# Reviewing nanobody designs against ribose 5-phosphate isomerase B

The target was ribose 5-phosphate isomerase B from Oscillibacter sp., a sugar-phosphate isomerase. Its site spanned a strand, the following loop and a neighboring helix, mixing charged and hydrophobic side chains. Every structure and binding outcome here was computed, not measured.

Target sequence: MVLKIVVGSEHAGAEYRAQLVRDLRDRGMDVTEICENEMLQGYPAVAEAAARLVTAGKAELGILICGTGIGMCMAAGKVPGIRAALCTDSYMGKMARRHNNANMLVFGSRVIGYANMVDILDTFLTETYEGGRHDARLAALREVESRYSKQ

Starting nanobody, numbered sequentially along the chain: QVQLVESGGGSVQAGGSLRLSCVASGDISSIEEYGWFRQAPGKEREGVAALLTRGGSSYYADSVKGRFTVSLDNAKNTVYLQMNSLKPEDTALYYCAADDVVIYNLNRPDFYDYWGQGTQVTVSA

In silico complex, binder last:
Amino acid sequence: MVLKIVVGSEHAGAEYRAQLVRDLRDRGMDVTEICENEMLQGYPAVAEAAARLVTAGKAELGILICGTGIGMCMAAGKVPGIRAALCTDSYMGKMARRHNNANMLVFGSRVIGYANMVDILDTFLTETYEGGRHDARLAALREVESRYSKQ
Amino acid sequence: QVQLVESGGGSVQAGGSLRLSCVASGDISSIEEYGWFRQAPGKEREGVAALLTRGGSSYYADSVKGRFTVSLDNAKNTVYLQMNSLKPEDTALYYCAADDVVIYNLNRPDFYDYWGQGTQVTVSA
């Protein structure tokens, strides 16, 4: 089973995105790359496109990179079904998987170095969602989302 | 629950034109992208053109830019592919495809959930 990942960035994250895409493909992953273009301008459009591939099952994990990660995380979180985690260290990466079952990770290229970003991602990928009491909390999170979403 | 039915294929000499139609029916209100793909004998299925239902933007494979135009008639739920200046290398079985999300990648036919049965286009020298 080949892991399917989408990696998106705007201009501040572009070098990290390009390097990460190469590294993940070298590891045998099926990577879809999303960049800014005439149809996808700015971090909200990139984040939405990546998020929609995740919620549609075209990718199992989304990765978003911008300058701080903040805008990308906010934008991805607007898409129903997304659990986006902005991470700056491996502890956050570990818990994003174990407790929050995140389906998107977000990084700031001006906040963390590339090697740290890979370390966080590797930590996330090796961890397993704990389930149990966290299932109820994720259900509560989905209820909040449902209450304020329009069809 | 989306059905796509292509028509308009046929035989034409090089330099000619054809217009393909794809009638969409079923739960089509959620469709965000329609695409045209083609497959020649012994070759992989390749993307030709696609259209985003929000905003009406379209994009094309380099091999057909300037010759092919994709459009959507919302009143008839019909996607068209206008093919001009046809070449023998355009000979293929042409498929209509659709998906509930924007794909924006003609190299990922595996991302499209809905497919028609195809219509044959043959371009003779």
């Amino acid at each position: 089973m080949v892991l399917k990942i989408v990696v998106g960035s705007e201009h501040a994250g572009a070098e990290y995105r390009a390097q990460l895409v190469r590294d993940l493909r070298d590891r045998g992953m099926d990577v879809t790359e999303i960049c800014e273009n005439e149809m996808l301008q700015g971090y909200p459009a990139v984040a939405e496109a990546a998020a929609r591939l995740v919620t549609a099952g075209k990718a199992e994990l989304g990765i978003l990179i911008c300058g701080t990660g903040i805008g990308m995380c906010m934008a991805a979180g607007k898409v129903p079904g997304i659990r986006a985690a902005l991470c700056t260290d491996s502890y956050m990466g570990k818990m994003a998987r174990r407790h929050n079952n995140a389906n998107m990770l977000v990084f700031g290229s001006r906040v963390i170095g590339y090697a740290n970003m890979v370390d966080i991602l590797d930590t996330f990928l090796t961890e397993t969602y704990e389930g149990g009491r966290h299932d109820a909390r994720l259900a509560a999170l989905r209820e909040v989302e449902s209450r304020y979403s329009k069809q | 629950q989306v059905q796509l039915v292509e028509s308009g294929g046929g035989s034409v000499q090089a330099g000619g034109s054809l217009r393909l139609s794809c009638v969409a029916s079923g739960d089509i209100s959620s469709i965000e992208e329609y695409g045209w793909f083609r497959q020649a004998p012994g070759k992989e299925r390749e993307g030709v053109a696609a259209l985003l239902t929000r905003g009406g933007s379209s994009y094309y494979a380099d091999s057909v830019k300037g010759r092919f135009t994709v459009s959507l008639d919302n009143a008839k739920n019909t996607v068209y592919l206008q093919m001009n200046s046809l070449k023998p290398e355009d000979t293929a079985l042409y498929y209509c495809a659709a998906d509930d999300v924007v794909i924006y990648n003609l190299n990922r036919p595996d991302f499209y959930d809905y497919w028609g049965q195809g219509t044959q286009v043959t371009v003779s020298a």

At the start, the binder's CDR3 reached target D30 and T32 on the strand, N37 and M39 in the loop, R52, L53 and A56 on the helix, and K58 just beyond. CDR2 gathered around target M39, and binder E32 in CDR1 paired with target R52. Each design was made from the best so far, the incumbent, and compared with it. All swaps were in the binder.

## Design 1: R108K

Binder R108, in CDR3, formed a salt bridge with target D30 and a hydrogen bond to target T32. R108K on the target: probable impairment. Lysine kept the bridge but lost the hydrogen bond, perhaps because its amine spans fewer partners than arginine's broad head. New contacts from binder Y104 and F111 apparently did not compensate, and the start remained the incumbent.

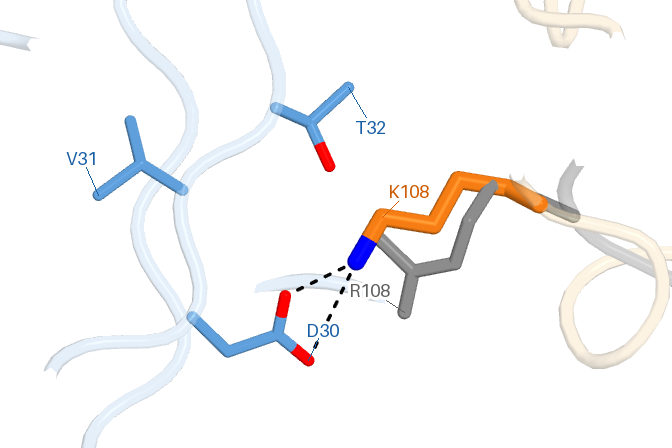
R108K beside target D30, V31 and T32, with the old side chain gray, the new one orange and target residues blue. Here and below, any dashes link polar atoms that lie close in one sampled model; only those that persist from model to model count as bonds in the text.

## Design 2: S57E and R108K

Binder S57, in CDR2, rested against target M39, while R108 held target D30 and T32. With S57E and R108K, the predicted affinity fell. Glutamate only grazed the methionine, an unlikely partner for a charge, and lysine bridged to D30 while leaning on T32. Since R108K had already lost alone, S57E could not be singled out. Neither was kept.

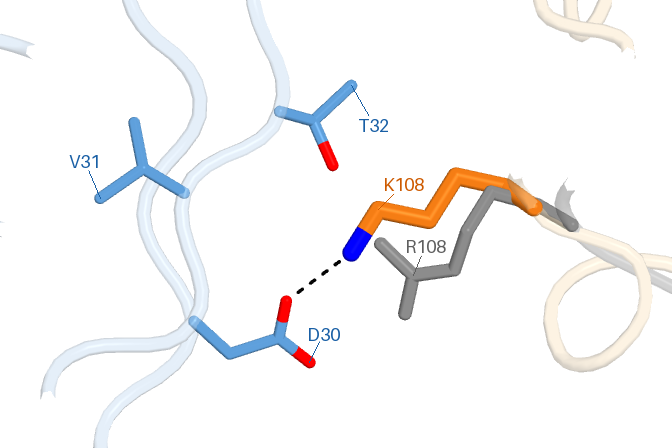
R108K beside target D30, V31 and T32.

## Design 3: R108V and F111E

Binder R108 paired with target D30 and bonded to T32. Binder F111, also in CDR3, lay against target L53 and K58, with a backbone hydrogen bond to the latter. Consequence of R108V and F111E: greatly weakened binding, as modelled. No reliable pose emerged, and the pair was dropped. Removing a salt bridge while putting a charge against leucine could plausibly have undone the interface.

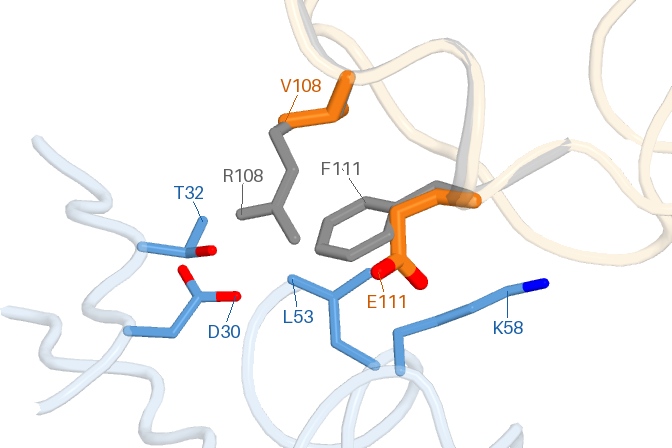
F111E and R108V laid onto the earlier pose, with target D30, T32, L53 and K58.

## Design 4: Y104D and F111W

Binder Y104, in CDR3, covered target N37 and M39, and F111 covered target L53 and K58. In the prediction, Y104D and F111W rendered the binder far less sticky toward the target. The pose was too uncertain to read. Aspartate may have removed needed packing, or tryptophan may have been too bulky; both were discarded.

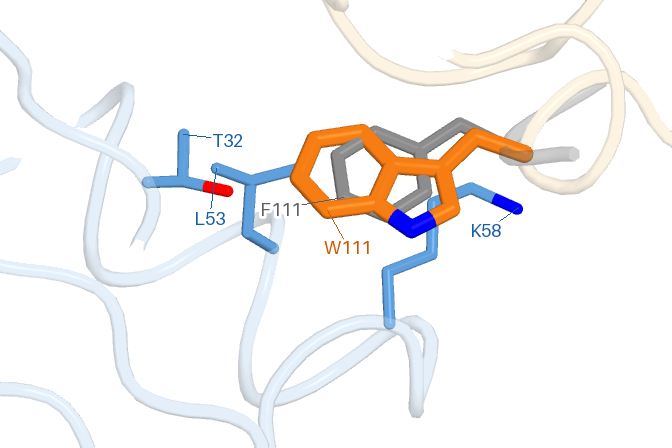
F111W with target T32, L53 and K58.

## Design 5: F111L

This swap changed only binder F111, the ring against target L53 and K58. F111L on the target: probable impairment. Leucine retained its packing and backbone bond with K58 but no longer reached L53. Binder V101 and I103 picked up target K58, while binder D100 lost its backbone bond to target R52. The smaller side chain seemed to fit this version of the loop less well, and the incumbent stood.

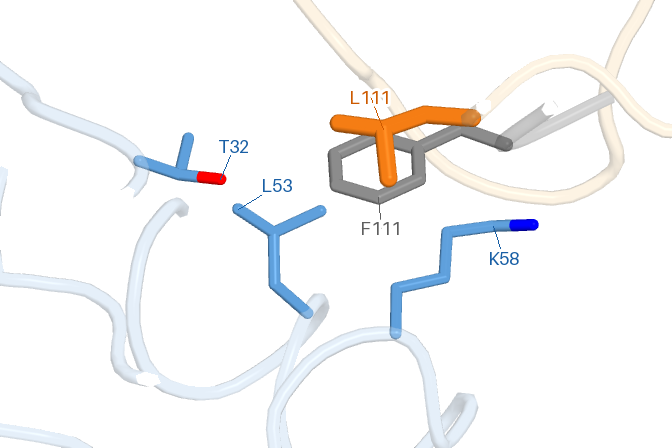
F111L with target T32, L53 and K58.

## Design 6: V102P and R108K

Binder V102, in CDR3, only brushed target L53, and R108 still engaged target D30 and T32. With V102P and R108K, the predicted affinity rose, giving a new incumbent.

Proline lay lightly against target R52 and L53, and lysine bridged to D30 and packed against T32. Binder Y104 left target N37 and gained L40 and A49, binder F111 gained target T32, and binder D100's backbone bond disappeared. Because R108K alone had lost, the proline appeared to make the difference, possibly by restricting the loop's backbone to a suitable shape.

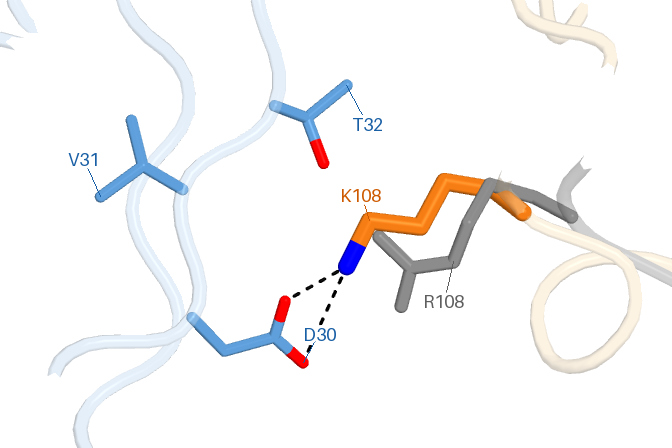
R108K near target D30, V31 and T32.

## Design 7: F111L

In the new incumbent, binder F111 touched target T32, L53 and K58. Consequence of F111L: strengthened binding in the prediction, and the swap was carried forward.

Leucine again gave up L53, but held T32 and K58, backbone bond included. Binder I103 settled against target K58, and binder N105 gained a hydrogen bond to the backbone of target E33. The same swap had lost in design 5, so its value apparently depended on the loop carrying P102 and K108.

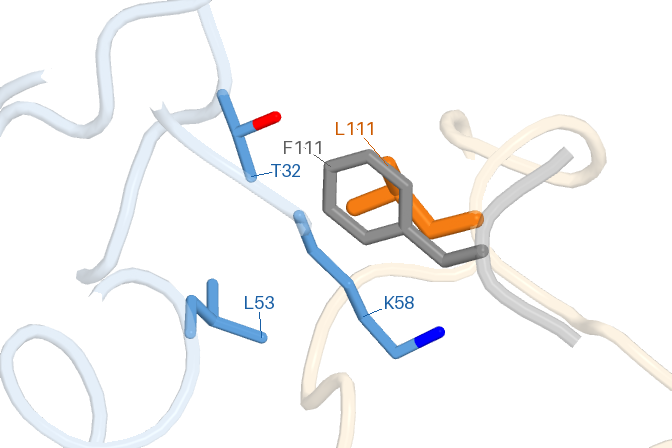
F111L among target T32, L53 and K58.

## Design 8: Y59L and D100P

Binder Y59, in CDR2, lay on target M39, while D100, in CDR3, now barely reached target R52. Y59L and D100P rendered the modelled binder stickier toward the target, and both joined the incumbent.

Leucine touched target N37 as well as M39; proline remained peripheral. Binder A50 reached target M39, framework K65 formed a salt bridge with target E38, and binder Y104 gained a backbone hydrogen bond to target N37, although binder N105 slipped off target T32. A smaller residue at 59 may have let the target loop approach, and proline may have stiffened CDR3, but neither was tested alone.

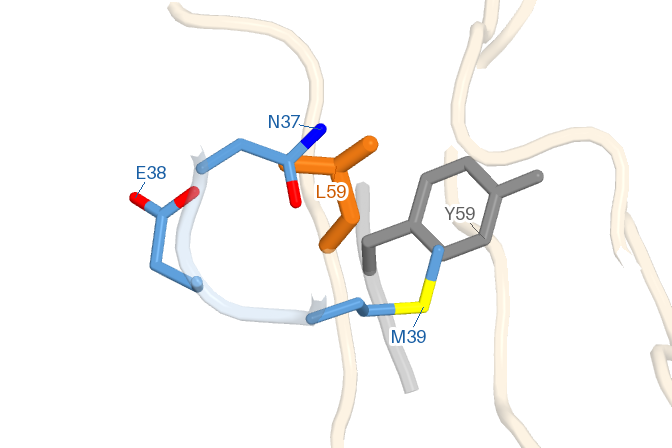
Y59L beside target N37, E38 and M39.

## Design 9: K108Q

Binder K108 paired with target D30 and rested on T32. K108Q on the target: probable impairment. Glutamine hydrogen-bonded to target T32 and the backbone of V31, but had no charge to offer D30. Those neutral bonds seemed a poor substitute for the salt bridge, so lysine stayed.

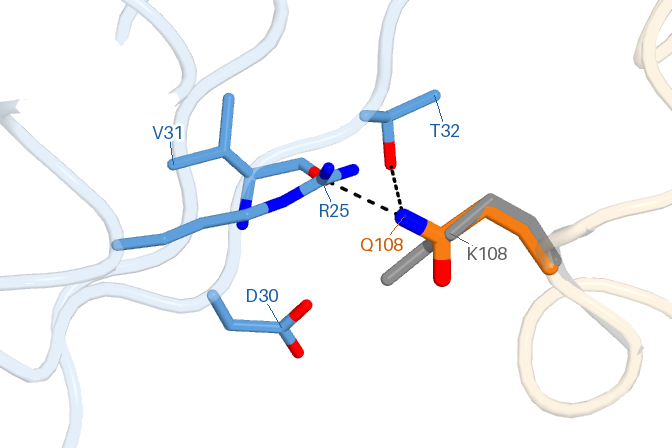
K108Q with target R25, D30, V31 and T32.

## Design 10: S57G and S58A

In CDR2, binder S57 touched target M39, and S58 skimmed target E38 and M39. With S57G and S58A, the predicted affinity stayed about where it was. Both new residues made only glancing contact, and binder A50 lost M39. The serines seemed to contribute little, and the incumbent was retained.

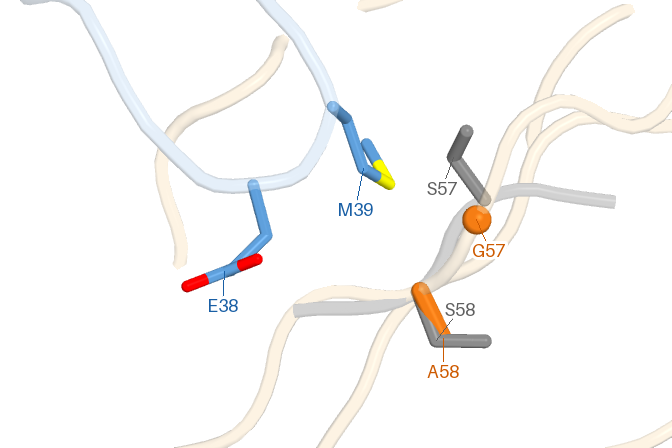
S57G and S58A beside target E38 and M39.

## Design 11: E32Q and K108Y

Binder E32 formed a salt bridge with target R52, as binder K108 did with target D30. Consequence of E32Q and K108Y: sharply weakened binding, as computed.

The pose shifted. Glutamine found no stable partner, while tyrosine bonded to target T32 and spread over L53 and K58. Binder D99 switched from target K58 to R52, and binder Y104 traded its bond to target N37 for contacts with A45 and E48. The lost charge pairs had probably helped orient the binder. Neither swap was kept.

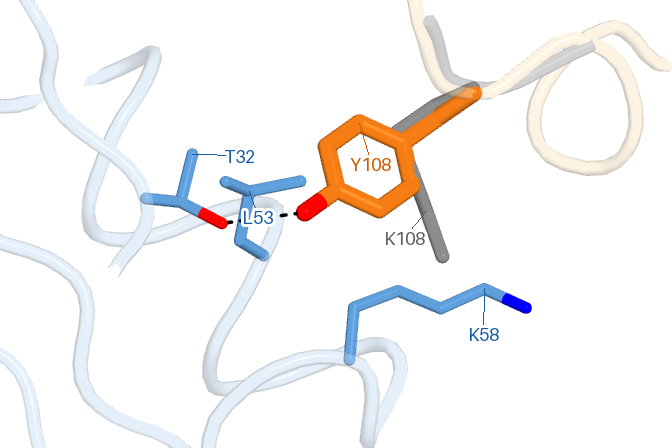
K108Y with target T32, L53 and K58, the old binder laid onto the new pose.

## Design 12: D110Y

Binder D110, in CDR3, sat near target D30, acid beside acid. D110Y rendered the binder less sticky toward the target in the model, and was dropped. Tyrosine packed against D30 and hydrogen-bonded to it, which looked favorable. However, binder K108, now bonded to the backbone of target V31, came near the positive target R25. That repulsion may have offset the gain, though the contacts did not settle the cause.

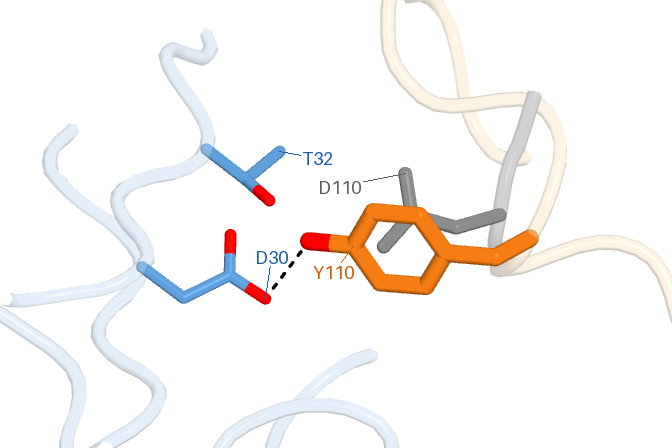
D110Y beside target D30 and T32.

## Design 13: S58K and V101Y

Binder S58 lay at the fringe of target E38 and M39, and binder V101, in CDR3, pressed against target R52. S58K and V101Y on the target: probable severe impairment. The new lysine formed no bridge to E38, and tyrosine met target A56 instead of R52. The ring may have been too large there, but the contacts hardly explained so large a loss. The incumbent stood.

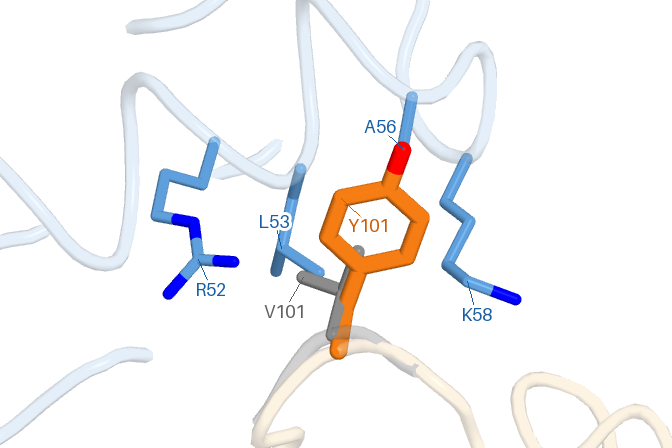
V101Y with target R52, L53, A56 and K58.

## Design 14: L59Y and P102V

These swaps restored starting residues where binder L59 touched target N37 and M39 and binder P102 grazed target R52 and L53. With L59Y and P102V, the predicted affinity fell, so both were rejected. Tyrosine touched only M39, and valine only brushed L53. The contacts that binder A50, K65 and Y104 had gained in design 8 vanished although P100 remained. This suggested they relied on L59, though P102V could have shared in the loss.

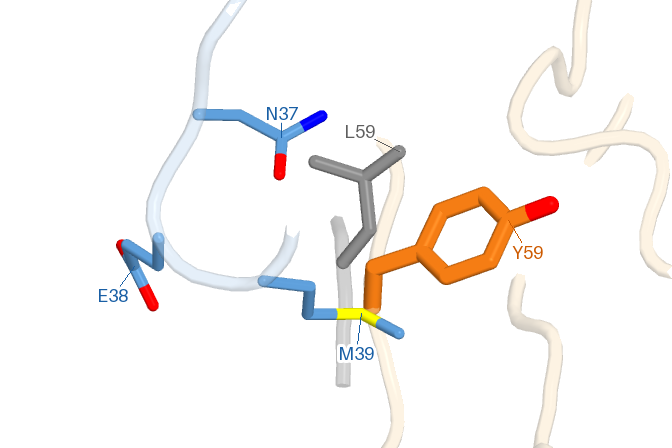
L59Y beside target N37, E38 and M39.

## Design 15: A50L and D110N

Binder A50, in CDR2, touched target M39, and D110 faced the like charge of target D30. Consequence of A50L and D110N: preserved binding, as predicted. Leucine still met M39, and asparagine removed the charge while scarcely contacting D30. Either both mattered little or their effects cancelled, and the incumbent was unchanged.

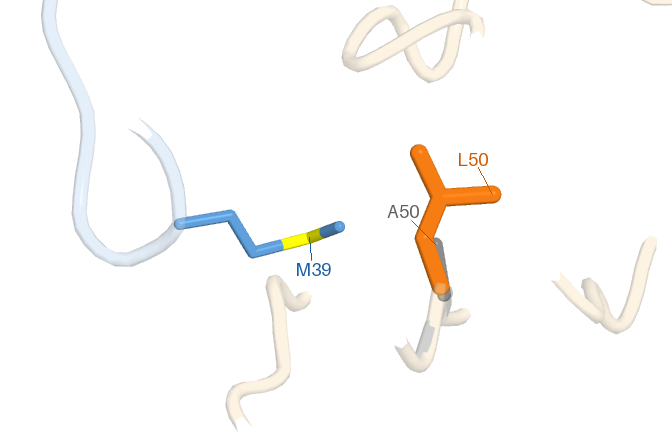
A50L against target M39.

## The resulting binder

Design 8 was the best overall, carrying Y59L, D100P, V102P, R108K and F111L. Its interface was confidently modelled, and its predicted binding was far better than the start's.

Final sequence: QVQLVESGGGSVQAGGSLRLSCVASGDISSIEEYGWFRQAPGKEREGVAALLTRGGSSLYADSVKGRFTVSLDNAKNTVYLQMNSLKPEDTALYYCAADPVPIYNLNKPDLYDYWGQGTQVTVSA

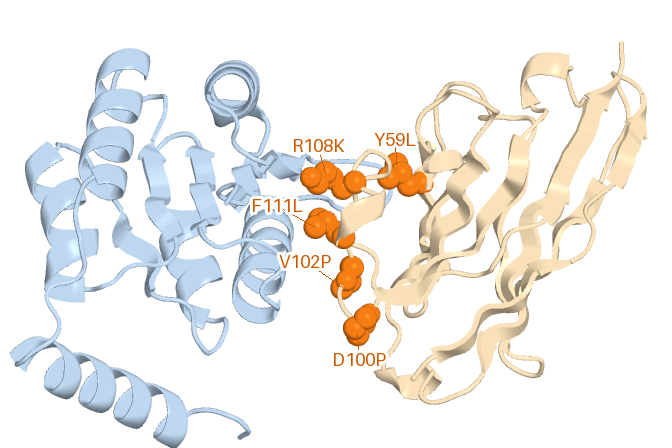
The whole final complex, with the target pale blue, the binder pale orange and side chains differing from the start as orange spheres.

## What this target wants

The predictions favored complementary charges around the site: a positive side chain at binder 108 for target D30, acids at binder 32 for target R52 and at 99 and 113 for target K58, and binder K65 for target E38. Only position 108 was probed alone.

Between these, they favored moderate hydrophobic packing. Binder A50, L52, L59 and Y104 surrounded target M39, with Y104 extending to target L40 and A49. Binder V101 lay against target R52, and binder I103 and L111 against target K58. Prolines at binder 100 and 102 featured in improved designs despite little contact, while leucine at 111 helped only once P102 and K108 were present.

The predictions argued against neutralizing binder 108 or placing tyrosine at 110. Paired swaps also cautioned, less specifically, against acids at 57, 104 or 111, larger rings at 101 or 111, and losing the acid at 32. Small residues at 57 and 58 appeared sufficient, and relieving the like charge at 110 brought no predicted gain.